# Fitting a nanobody to a bacterial tetratricopeptide repeat protein

A phenylalanine projects from a helix of this bacterial tetratricopeptide repeat protein, near a short, glycine-rich strand. The ring offers a binder nonpolar surface, and the strand offers backbone hydrogen bonds.

Target: MSTETHTNASEEPVQASVSLGVADLLKEGDGLAREKKWSEALERYRAAVAFEPANAHIHFLIGSCHFKLNEGPQAREALFRAVSLDPANEKIRTWIYRITGMYPGGQVPEA

Starting nanobody: DVQLQASGGGSVQAGGSLRLSCVASQNVFRTYDNGWYRQVPGSQRERVALILKRLALLAGSVEGRFTISRDNAKNSIYLQMNNLKPEDSAVYYCRAERSPTYWGQGTQVTVSS

The two are predicted to dock like this:
């Protein structure tokens, strides 16, 4: 039984039992995406983002998979997260353009 | 059924500004993709500005000049168009992407050089 406090208790058992690191998970996901196995790639990317929840690139990969799966709401959420985490990143901006045909214009304030 | 009413078009000189409004009869802008399209005669409608949840997306031709916003309390979306150019002249349509998709009736924007 882990002796860690409540802040990490539930996710620590998952991390402790997984031998793959973020880099390996991303490598697997990228391979699956090249084979157009978007749902399987998405599972790898979601596992990776659990280790690095503030990694904008992983959120972007998640959004790309949802976009390919024609899952607009889920793609939108992941792309929003990626841009929010790294708003000046030209690579993320370029990839959003490749996926959507449009440029990110910031967050939409409530008027 | 859902009605979308677009307004705010008109004639302006190049460099001018306009603000378009689209009011929905129901709360359709809160949860679904929505935004503005434009069309010149003989062409397909093109995307101008979209809202995906809380993320604005802008066509490259209008980035830096146009801003899209939403007021959920008024069931409305808006398009602020600054530094207008003659090539922005078109009929502008608002859209709510539910099943089915709803379109406004269009509002004409004419920009003189």
């Amino acid at each position: 039984m882990s002796t860690e406090t409540h802040t990490n208790a539930s996710e620590e058992p998952v991390q402790a039992s997984v031998s793959l690191g973020v880099a390996d998970l991303l490598k697997e996901g990228d391979g699956l995406a090249r084979e157009k196995k978007w749902s399987e790639a998405l599972e790898r990317y979601r596992a990776a983002v659990a280790f690095e929840p503030a990694n904008a690139h992983i959120h972007f990969l998640i959004g790309s998979c949802h976009f390919k799966l024609n899952e607009g709401p889920q793609a939108r959420e992941a792309l929003f997260r990626a841009v929010s985490l790294d708003p000046a990143n030209e690579k993320i901006r370029t990839w959003i353009y490749r996926i959507t045909g449009m440029y990110p214009g910031g967050q939409v304030p409530e008027a | 059924d859902v009605q979308l009413q677009a307004s705010g078009g008109g004639s302006v000189q190049a460099g001018g500004s306009l603000r378009l409004s689209c009011v929905a009869s129901q709360n359709v802008f809160r949860t679904y993709d929505n935004g503005w399209y434009r069309q010149v005669p003989g062409s397909q409608r093109e995307r101008v500005a979209l809202i995906l949840k809380r993320l604005a997306l802008l066509a490259g031709s209008v980035e830096g000049r146009f801003t899209i916003s939403r007021d959920n309390a008024k069931n409305s979306i808006y398009l602020q168009m600054n530094n207008l150019k003659p090539e922005d002249s078109a009929v502008y349509y608002c859209r709510a992407e539910r099943s089915p998709t709803y379109w406004g009736q269009g509002t004409q924007v004419t920009v003189s050089s």

All structures and binding outcomes here come from computation, not measurement. Residues are numbered sequentially along each chain, without an antibody numbering scheme.

The nanobody engages mainly through CDR2, its second complementarity-determining region, which runs alongside the target from Tyr103 to Val108. Each mutant is built from the incumbent, the best design so far, and compared with it.

## 1. Leu57 to Gly

The binder's Leu57, in CDR2, rests against the target's Thr100 and Met102. Given glycine here, the binder is predicted to bind far worse. No reliable pose emerges, probably because removing the side chain empties a nonpolar contact. The starting design remains the incumbent.

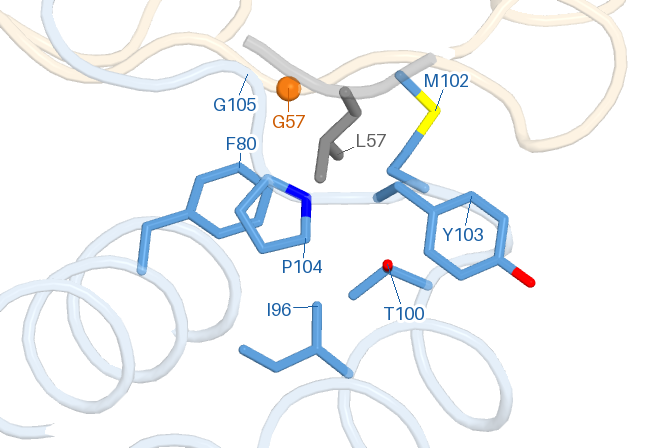
Leu57 to Gly near the target's Thr100 and Met102, with the old side chain gray, the new residue orange and target residues blue. The close-ups each come from a single predicted structure, whose polar contacts are dashed; the description keeps to bonds found in a majority of the models.

## 2. Leu58 to Tyr

Next along CDR2, Leu58 touches the target's Gly105 and forms a backbone hydrogen bond with its Tyr103. The mutant complex is predicted to be about as tight as the incumbent's. Tyrosine preserves both interactions, while the binder's Leu57 gains contact with target Pro104 and its Ala56 loses contact with the surface of Gly105. A position working through its backbone can plausibly tolerate a larger side chain. The swap is not kept.

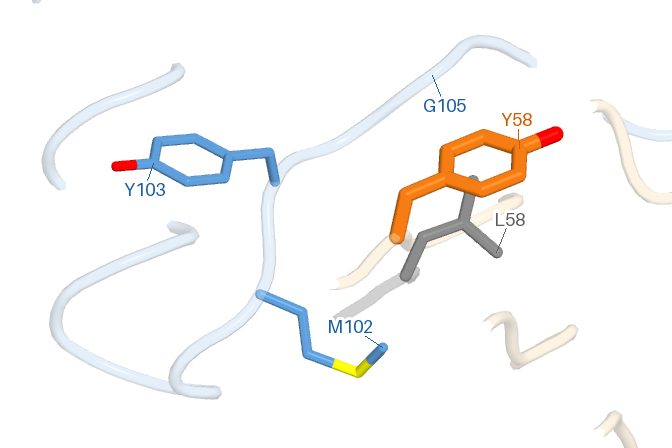
Leu58 to Tyr beside the target's Met102, Tyr103 and Gly105.

## 3. Leu55 to Lys

The binder's Leu55, also in CDR2, lies against the target's helical Phe80 and Val83. With lysine, predicted binding is lower, and the model cannot place the binder with confidence. A charge may be costly beside these nonpolar residues. Leucine stays.

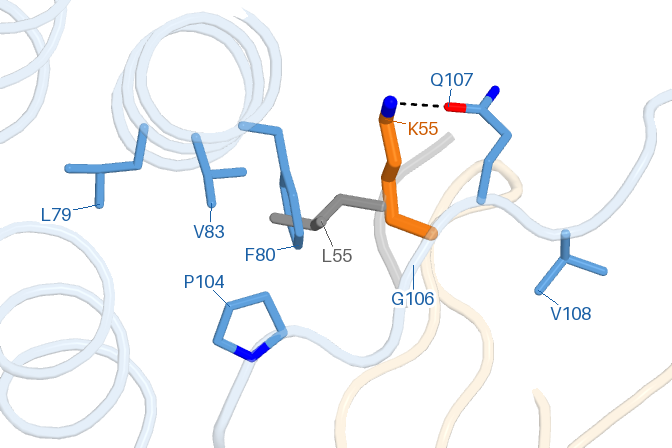
Leu55 to Lys near the target's Phe80 and Val83.

## 4. Ala56 to Asn, Leu57 to Phe

The binder's Ala56 hydrogen-bonds through its backbone to the target's Gly105 and Gly106, while Leu57 meets target Thr100 and Met102. This pair deserves a look because it severely impairs predicted binding. No dependable pose results. Either enlarged side chain might disturb the fit along the strand, and the pair is dropped.

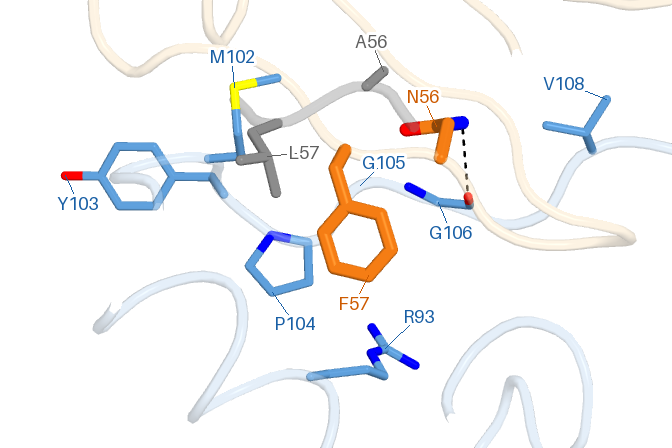
Ala56 to Asn and Leu57 to Phe along the target's Met102 to Gly106.

## 5. Asp33 to Tyr

In CDR1, the binder's Asp33 only grazes the target's Arg76. Once tyrosine replaces it, the binder is expected to grip about as tightly as the incumbent. The ring makes equally little contact, suggesting that this position is peripheral. Aspartate stays.

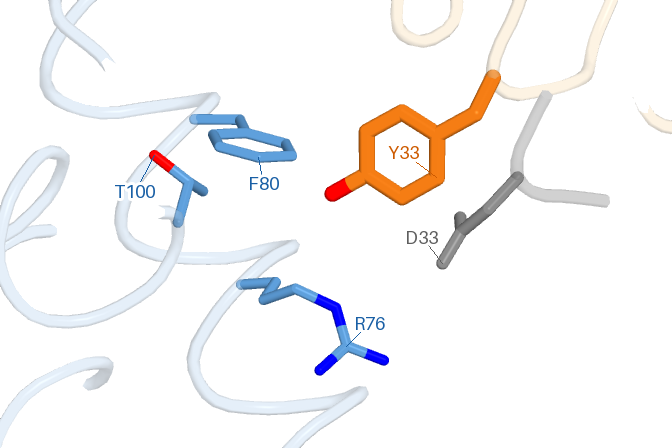
Asp33 to Tyr near the target's Arg76 and Phe80.

## 6. Leu55 to Gln

This mutant puts a neutral amide where the binder's Leu55 touches the target's Phe80 and Val83. It is predicted to be the stronger binder. Gln55 gives up Val83 but retains Phe80, and it hydrogen-bonds to the target's Gln107 and Gly106 backbone. Its flexible side chain appears to serve both helix and strand without introducing a charge. This mutant becomes the incumbent.

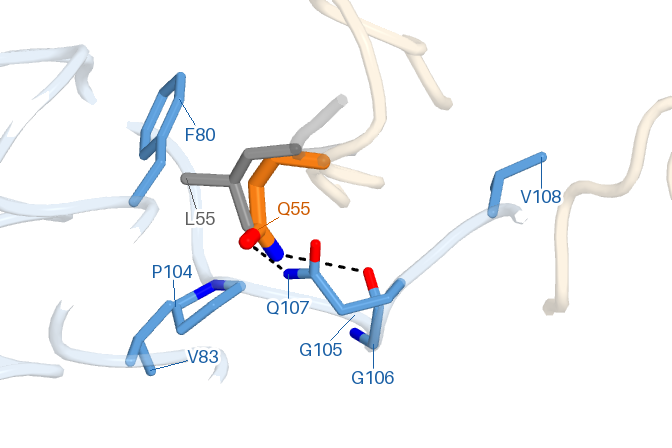
Leu55 to Gln among the target's Phe80, Gly106 and Gln107.

## 7. Leu57 to Tyr

In the new incumbent, Leu57 contacts the target's Phe80 as well as Thr100 and Met102. With tyrosine there, the binder is expected to bind far worse. The model finds no convincing pose. Since glycine also fares badly, the space seems to need filling with something of leucine's size and shape. Leucine stays.

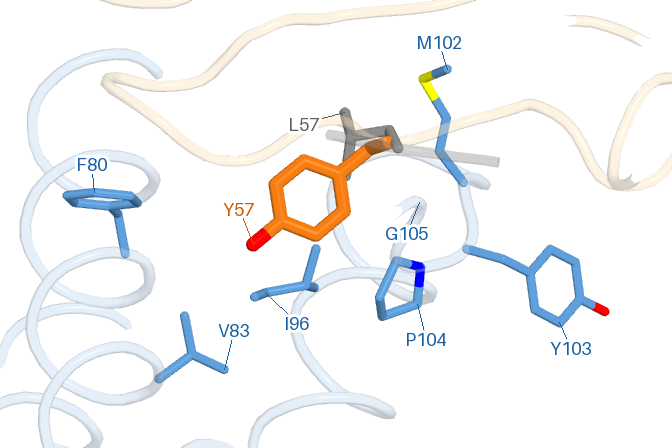
Leu57 to Tyr among the target's Phe80, Ile96 and Met102.

## 8. Leu52 to Ile, Leu57 to Gly

Both CDR2 leucines touch the target's Phe80, and Leu57 also reaches Thr100 and Met102. The mutant complex is modelled as far less tight than the incumbent's.

Ile52 contacts target Arg76, Glu77 and Phe80, but Gly57 merely brushes its neighbors. The binder's Asp33 gains a salt bridge to Arg76 and its Gln55 reaches target Val83. However, its Arg47 approaches the like charge of Arg76, and its Glu63 loses a salt bridge to target Arg93. Gly57, predicted to be damaging alone, is the likelier culprit. Neither swap is kept.

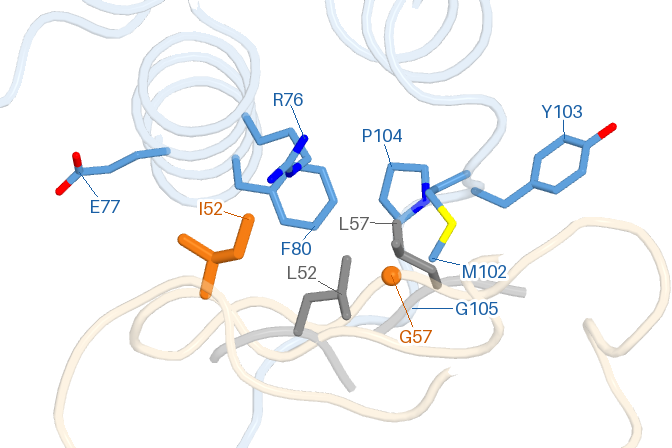
Leu52 to Ile and Leu57 to Gly near the target's Arg76, Phe80 and Met102.

## 9. Asp33 to Tyr, Gln55 to Gly, Leu57 to Gly

The binder's Asp33 now has no steady contact, whereas Gln55 and Leu57 link the target's Phe80 to its strand region. For this combination, predicted binding is far lower, and the pose is uncertain. The glycines remove neighboring interface side chains, although Gly57 alone could explain the loss. The incumbent stands.

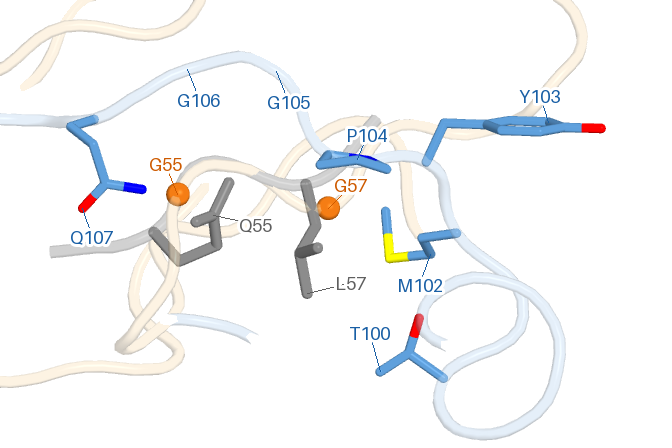
Gln55 to Gly and Leu57 to Gly, laid onto the incumbent's pose, near the target's Met102, Gly106 and Gln107.

## 10. Gln55 to Val

The binder's Gln55 touches the target's Phe80 and hydrogen-bonds to its Gly106 and Gln107. The valine swap merits attention because it weakens predicted binding. Only the Phe80 contact survives, presumably because valine is too short to reach the strand and lacks a polar tip. Glutamine stays.

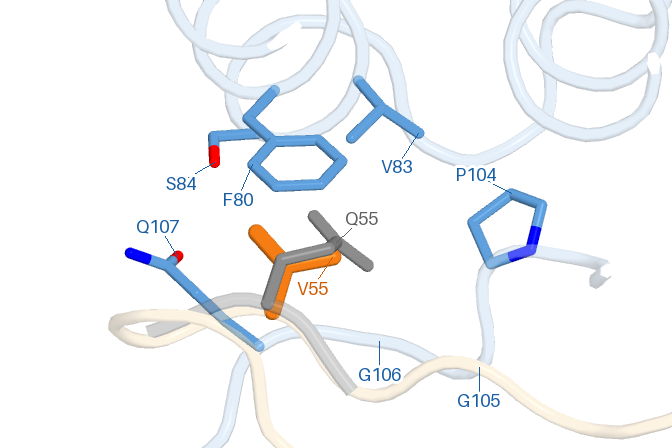
Gln55 to Val near the target's Phe80, Gly106 and Gln107.

## 11. Gln55 to Met

Methionine replaces the same Gln55, which bridges the target's Phe80 and strand. Once this swap is made, the expected grip is about as tight as the incumbent's. The glutamine's hydrogen bonds disappear, but Met55 contacts target Phe80, Val83, Pro104 and Gly106, and the binder's Arg70 hydrogen-bonds to the backbone of target Pro109. Broader packing may compensate, suggesting that an uncharged side chain with reach can work in either way. Glutamine is retained.

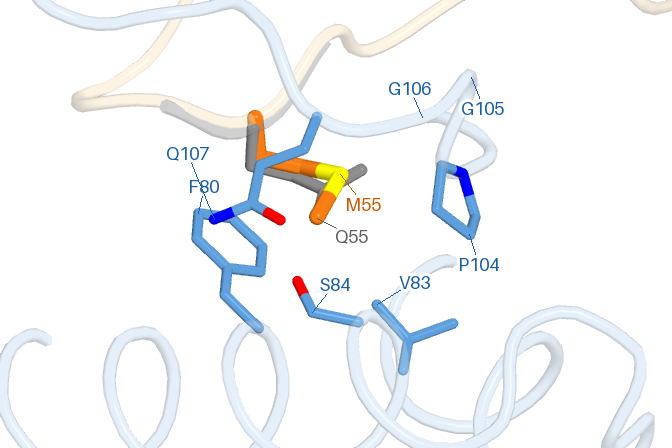
Gln55 to Met among the target's Phe80, Val83, Pro104 and Gly106.

## 12. Leu52 to Thr, Gln55 to Lys, Leu57 to Gly

All three original binder residues touch the target's Phe80. The mutant is computed to be much the weaker binder, with no trustworthy pose. Lys55 and Gly57 each lower predicted binding alone, so little can be learned about Thr52. None is carried forward.

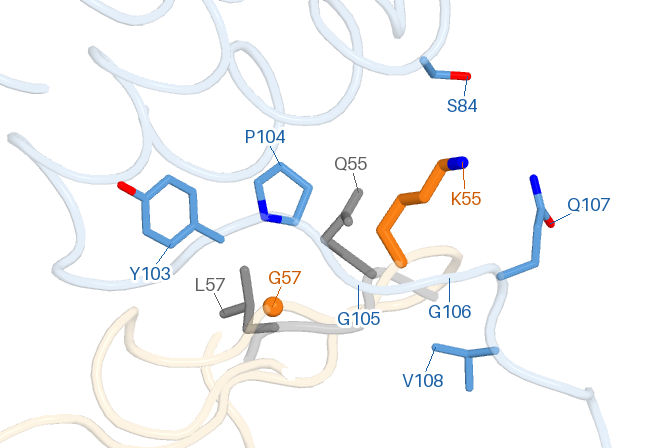
Gln55 to Lys and Leu57 to Gly beside the target's Tyr103 to Val108.

## 13. Arg54 to Ser, Ala56 to Ile

The binder's Arg54 contacts the target's Glu110 and pairs its backbone with that of Val108. Ala56 pairs with target Gly105 and Gly106. Given both swaps, the binder is predicted to bind better.

Ser54 loses Glu110, but the backbone bonds persist, and Ile56 spreads over the target from Gly105 to Val108. Covering those hydrogen bonds with nonpolar surface may help, though neither swap is tested alone. This mutant becomes the incumbent.

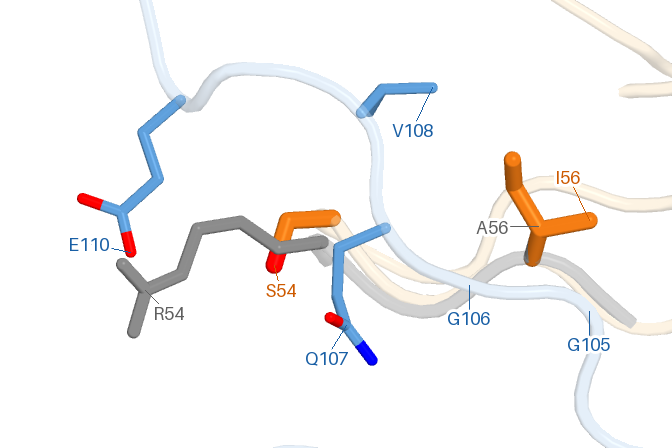
Arg54 to Ser and Ala56 to Ile beside the target's Gly105 to Val108 and Glu110.

## 14. Ser54 to Asp, Gln55 to Gly, Ala59 to Tyr

In CDR2, Ser54 bonds to the backbone of target Val108, Gln55 bridges helix and strand, and Ala59 skims target Met102. The mutant complex is predicted to be far less tight than the incumbent's.

The pose shifts by about one residue along the strand. The binder's Gly55 now pairs with target Val108, Leu57 with Gly105 and Gly106, and Tyr59 with Tyr103. Asp54 contacts target Ser84 and Gln107 but sits near the like charge of Glu110. The altered register and repulsion may both contribute, and no single swap can be blamed. All are discarded.

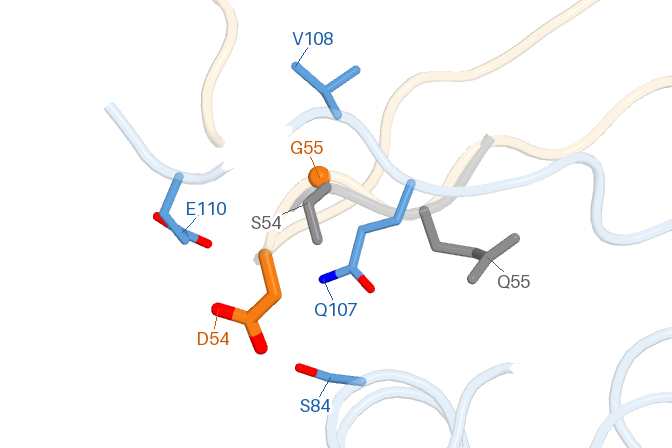
Ser54 to Asp and Gln55 to Gly near the target's Gln107, Val108 and Glu110, with the old binder laid onto the new pose.

## 15. Ser54 to Asn

The binder's Ser54 holds the target's Val108 through its backbone. With asparagine, predicted binding is steady. Asn54 keeps that bond and adds contact with target Val108 and Glu110, so the backbone probably matters more than the extra surface. Serine stays.

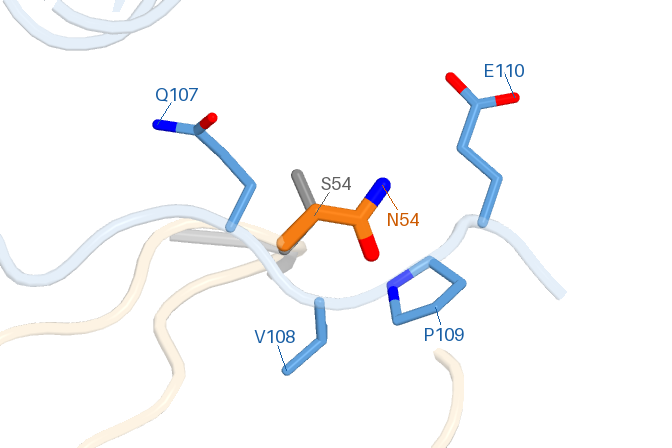
Ser54 to Asn near the target's Val108 and Glu110.

## 16. Ile56 to Gln, Leu57 to Phe, Leu58 to Ile

The binder's Ile56 and Leu58 bond to the target's strand, flanking Leu57 and its contacts with target Phe80, Thr100 and Met102. The trio is instructive because it sharply reduces predicted binding. No reliable pose is found. A ring at position 57 is a suspect, given the tyrosine result, but the swaps cannot be separated. The incumbent stands.

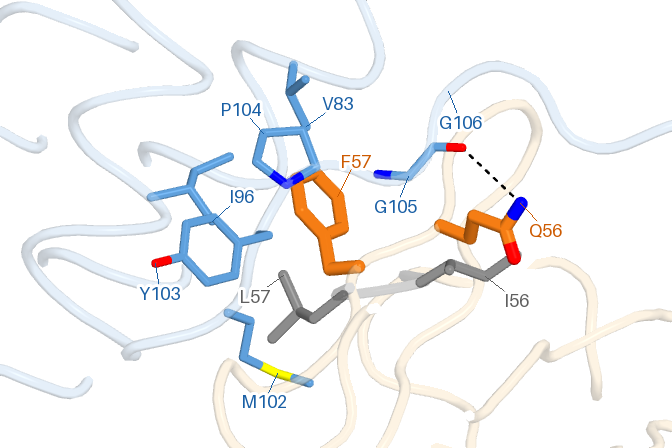
Ile56 to Gln and Leu57 to Phe near the target's Ile96 and Met102 to Gly106.

## 17. Thr31 to Gly, Leu52 to Phe, Leu58 to Ile

The binder's Thr31, in CDR1, has no steady contact. Leu52 touches target Phe80, and Leu58 touches target Gly105 while bonding to the Tyr103 backbone. Once these swaps are made, the binder is expected to grip more tightly than the incumbent.

Gly31 still makes no steady contact. Phe52 reaches both Arg76 and Phe80 of the target, which are plausible partners for an aromatic ring. Ile58 keeps the backbone bond and leans on Tyr103 instead of Gly105. Either change in packing could help, but the credit cannot be divided. This mutant becomes the incumbent.

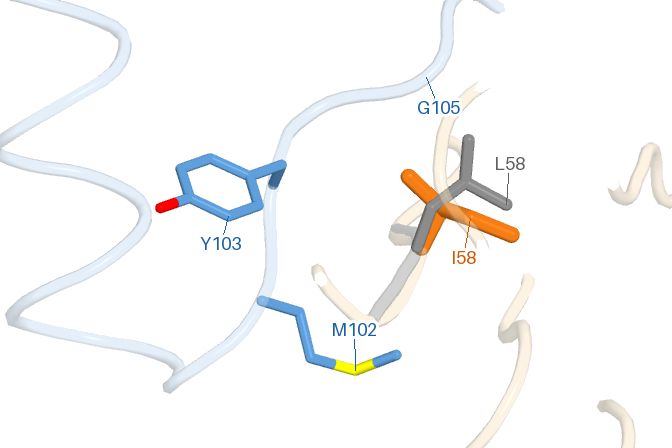
Leu58 to Ile beside the target's Met102, Tyr103 and Gly105.

## 18. Gln55 to Tyr, Ile56 to Asn, Ala59 to Ile

The binder's Gln55 and Ile56 engage the target around Gly106 and Gln107, while Ala59 just brushes its Met102. This mutant is predicted to be by far the weaker binder, and its pose is unresolved. Crowding at position 55 or lost nonpolar cover at 56 could be responsible. The swaps are dropped.

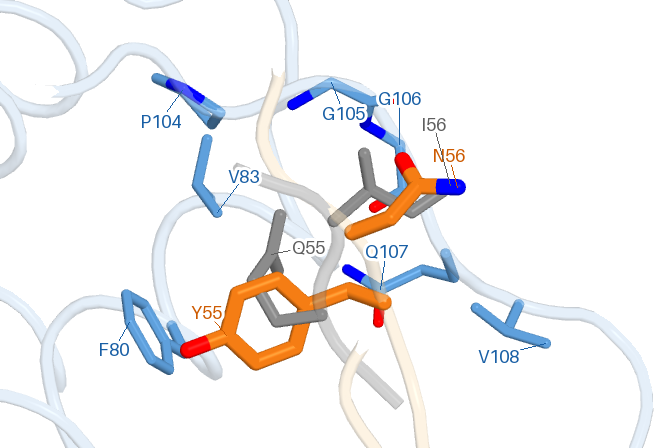
Gln55 to Tyr and Ile56 to Asn, laid onto the incumbent's pose, near the target's Phe80 and Gly105 to Val108.

## The resulting design

Mutant 17 is the best overall, with a confidently modelled interface and far better predicted binding than the start. It carries Thr31 to Gly, Leu52 to Phe, Arg54 to Ser, Leu55 to Gln, Ala56 to Ile and Leu58 to Ile.

Final nanobody: DVQLQASGGGSVQAGGSLRLSCVASQNVFRGYDNGWYRQVPGSQRERVALIFKSQILIAGSVEGRFTISRDNAKNSIYLQMNNLKPEDSAVYYCRAERSPTYWGQGTQVTVSS

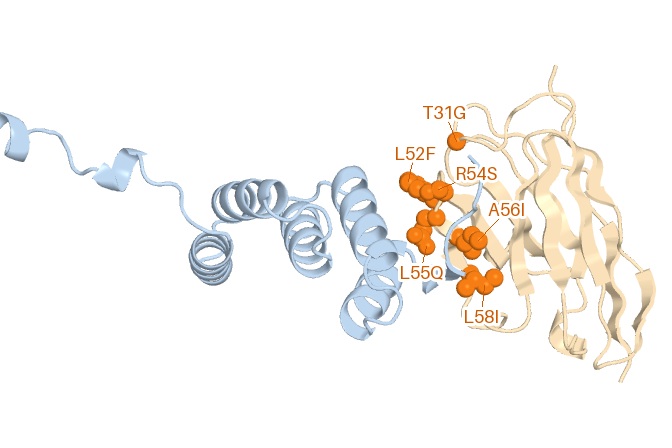
The final complex, with the target pale blue, the binder pale orange and side chains that differ from the start as orange spheres.

## What this target wants

The predictions favor a CDR2 that pairs its backbone with the target in a particular register: binder position 54 with Val108, 56 with Gly105 and Gly106, and 58 with Tyr103. In the framework, the binder's Arg47 bonds to the backbone of target Thr100 and its Glu63 forms a salt bridge with target Arg93, though neither is varied.

Among side chains, the clearest predicted preference is leucine at binder position 57, against the target's Phe80, Thr100 and Met102. Position 55 favors glutamine or methionine, uncharged and long enough to span helix and strand. Serine or asparagine suits 54, and 58 accepts several bulky residues. Phenylalanine at 52 and isoleucine at 56 and 58 belong to favored combinations, without individual proof.

The predictions disfavor glycine or an aromatic ring at 57, and lysine or valine at 55. Polar amides at 56 and an acid at 54, near the target's Glu110, also warrant caution, although they appear only alongside other swaps.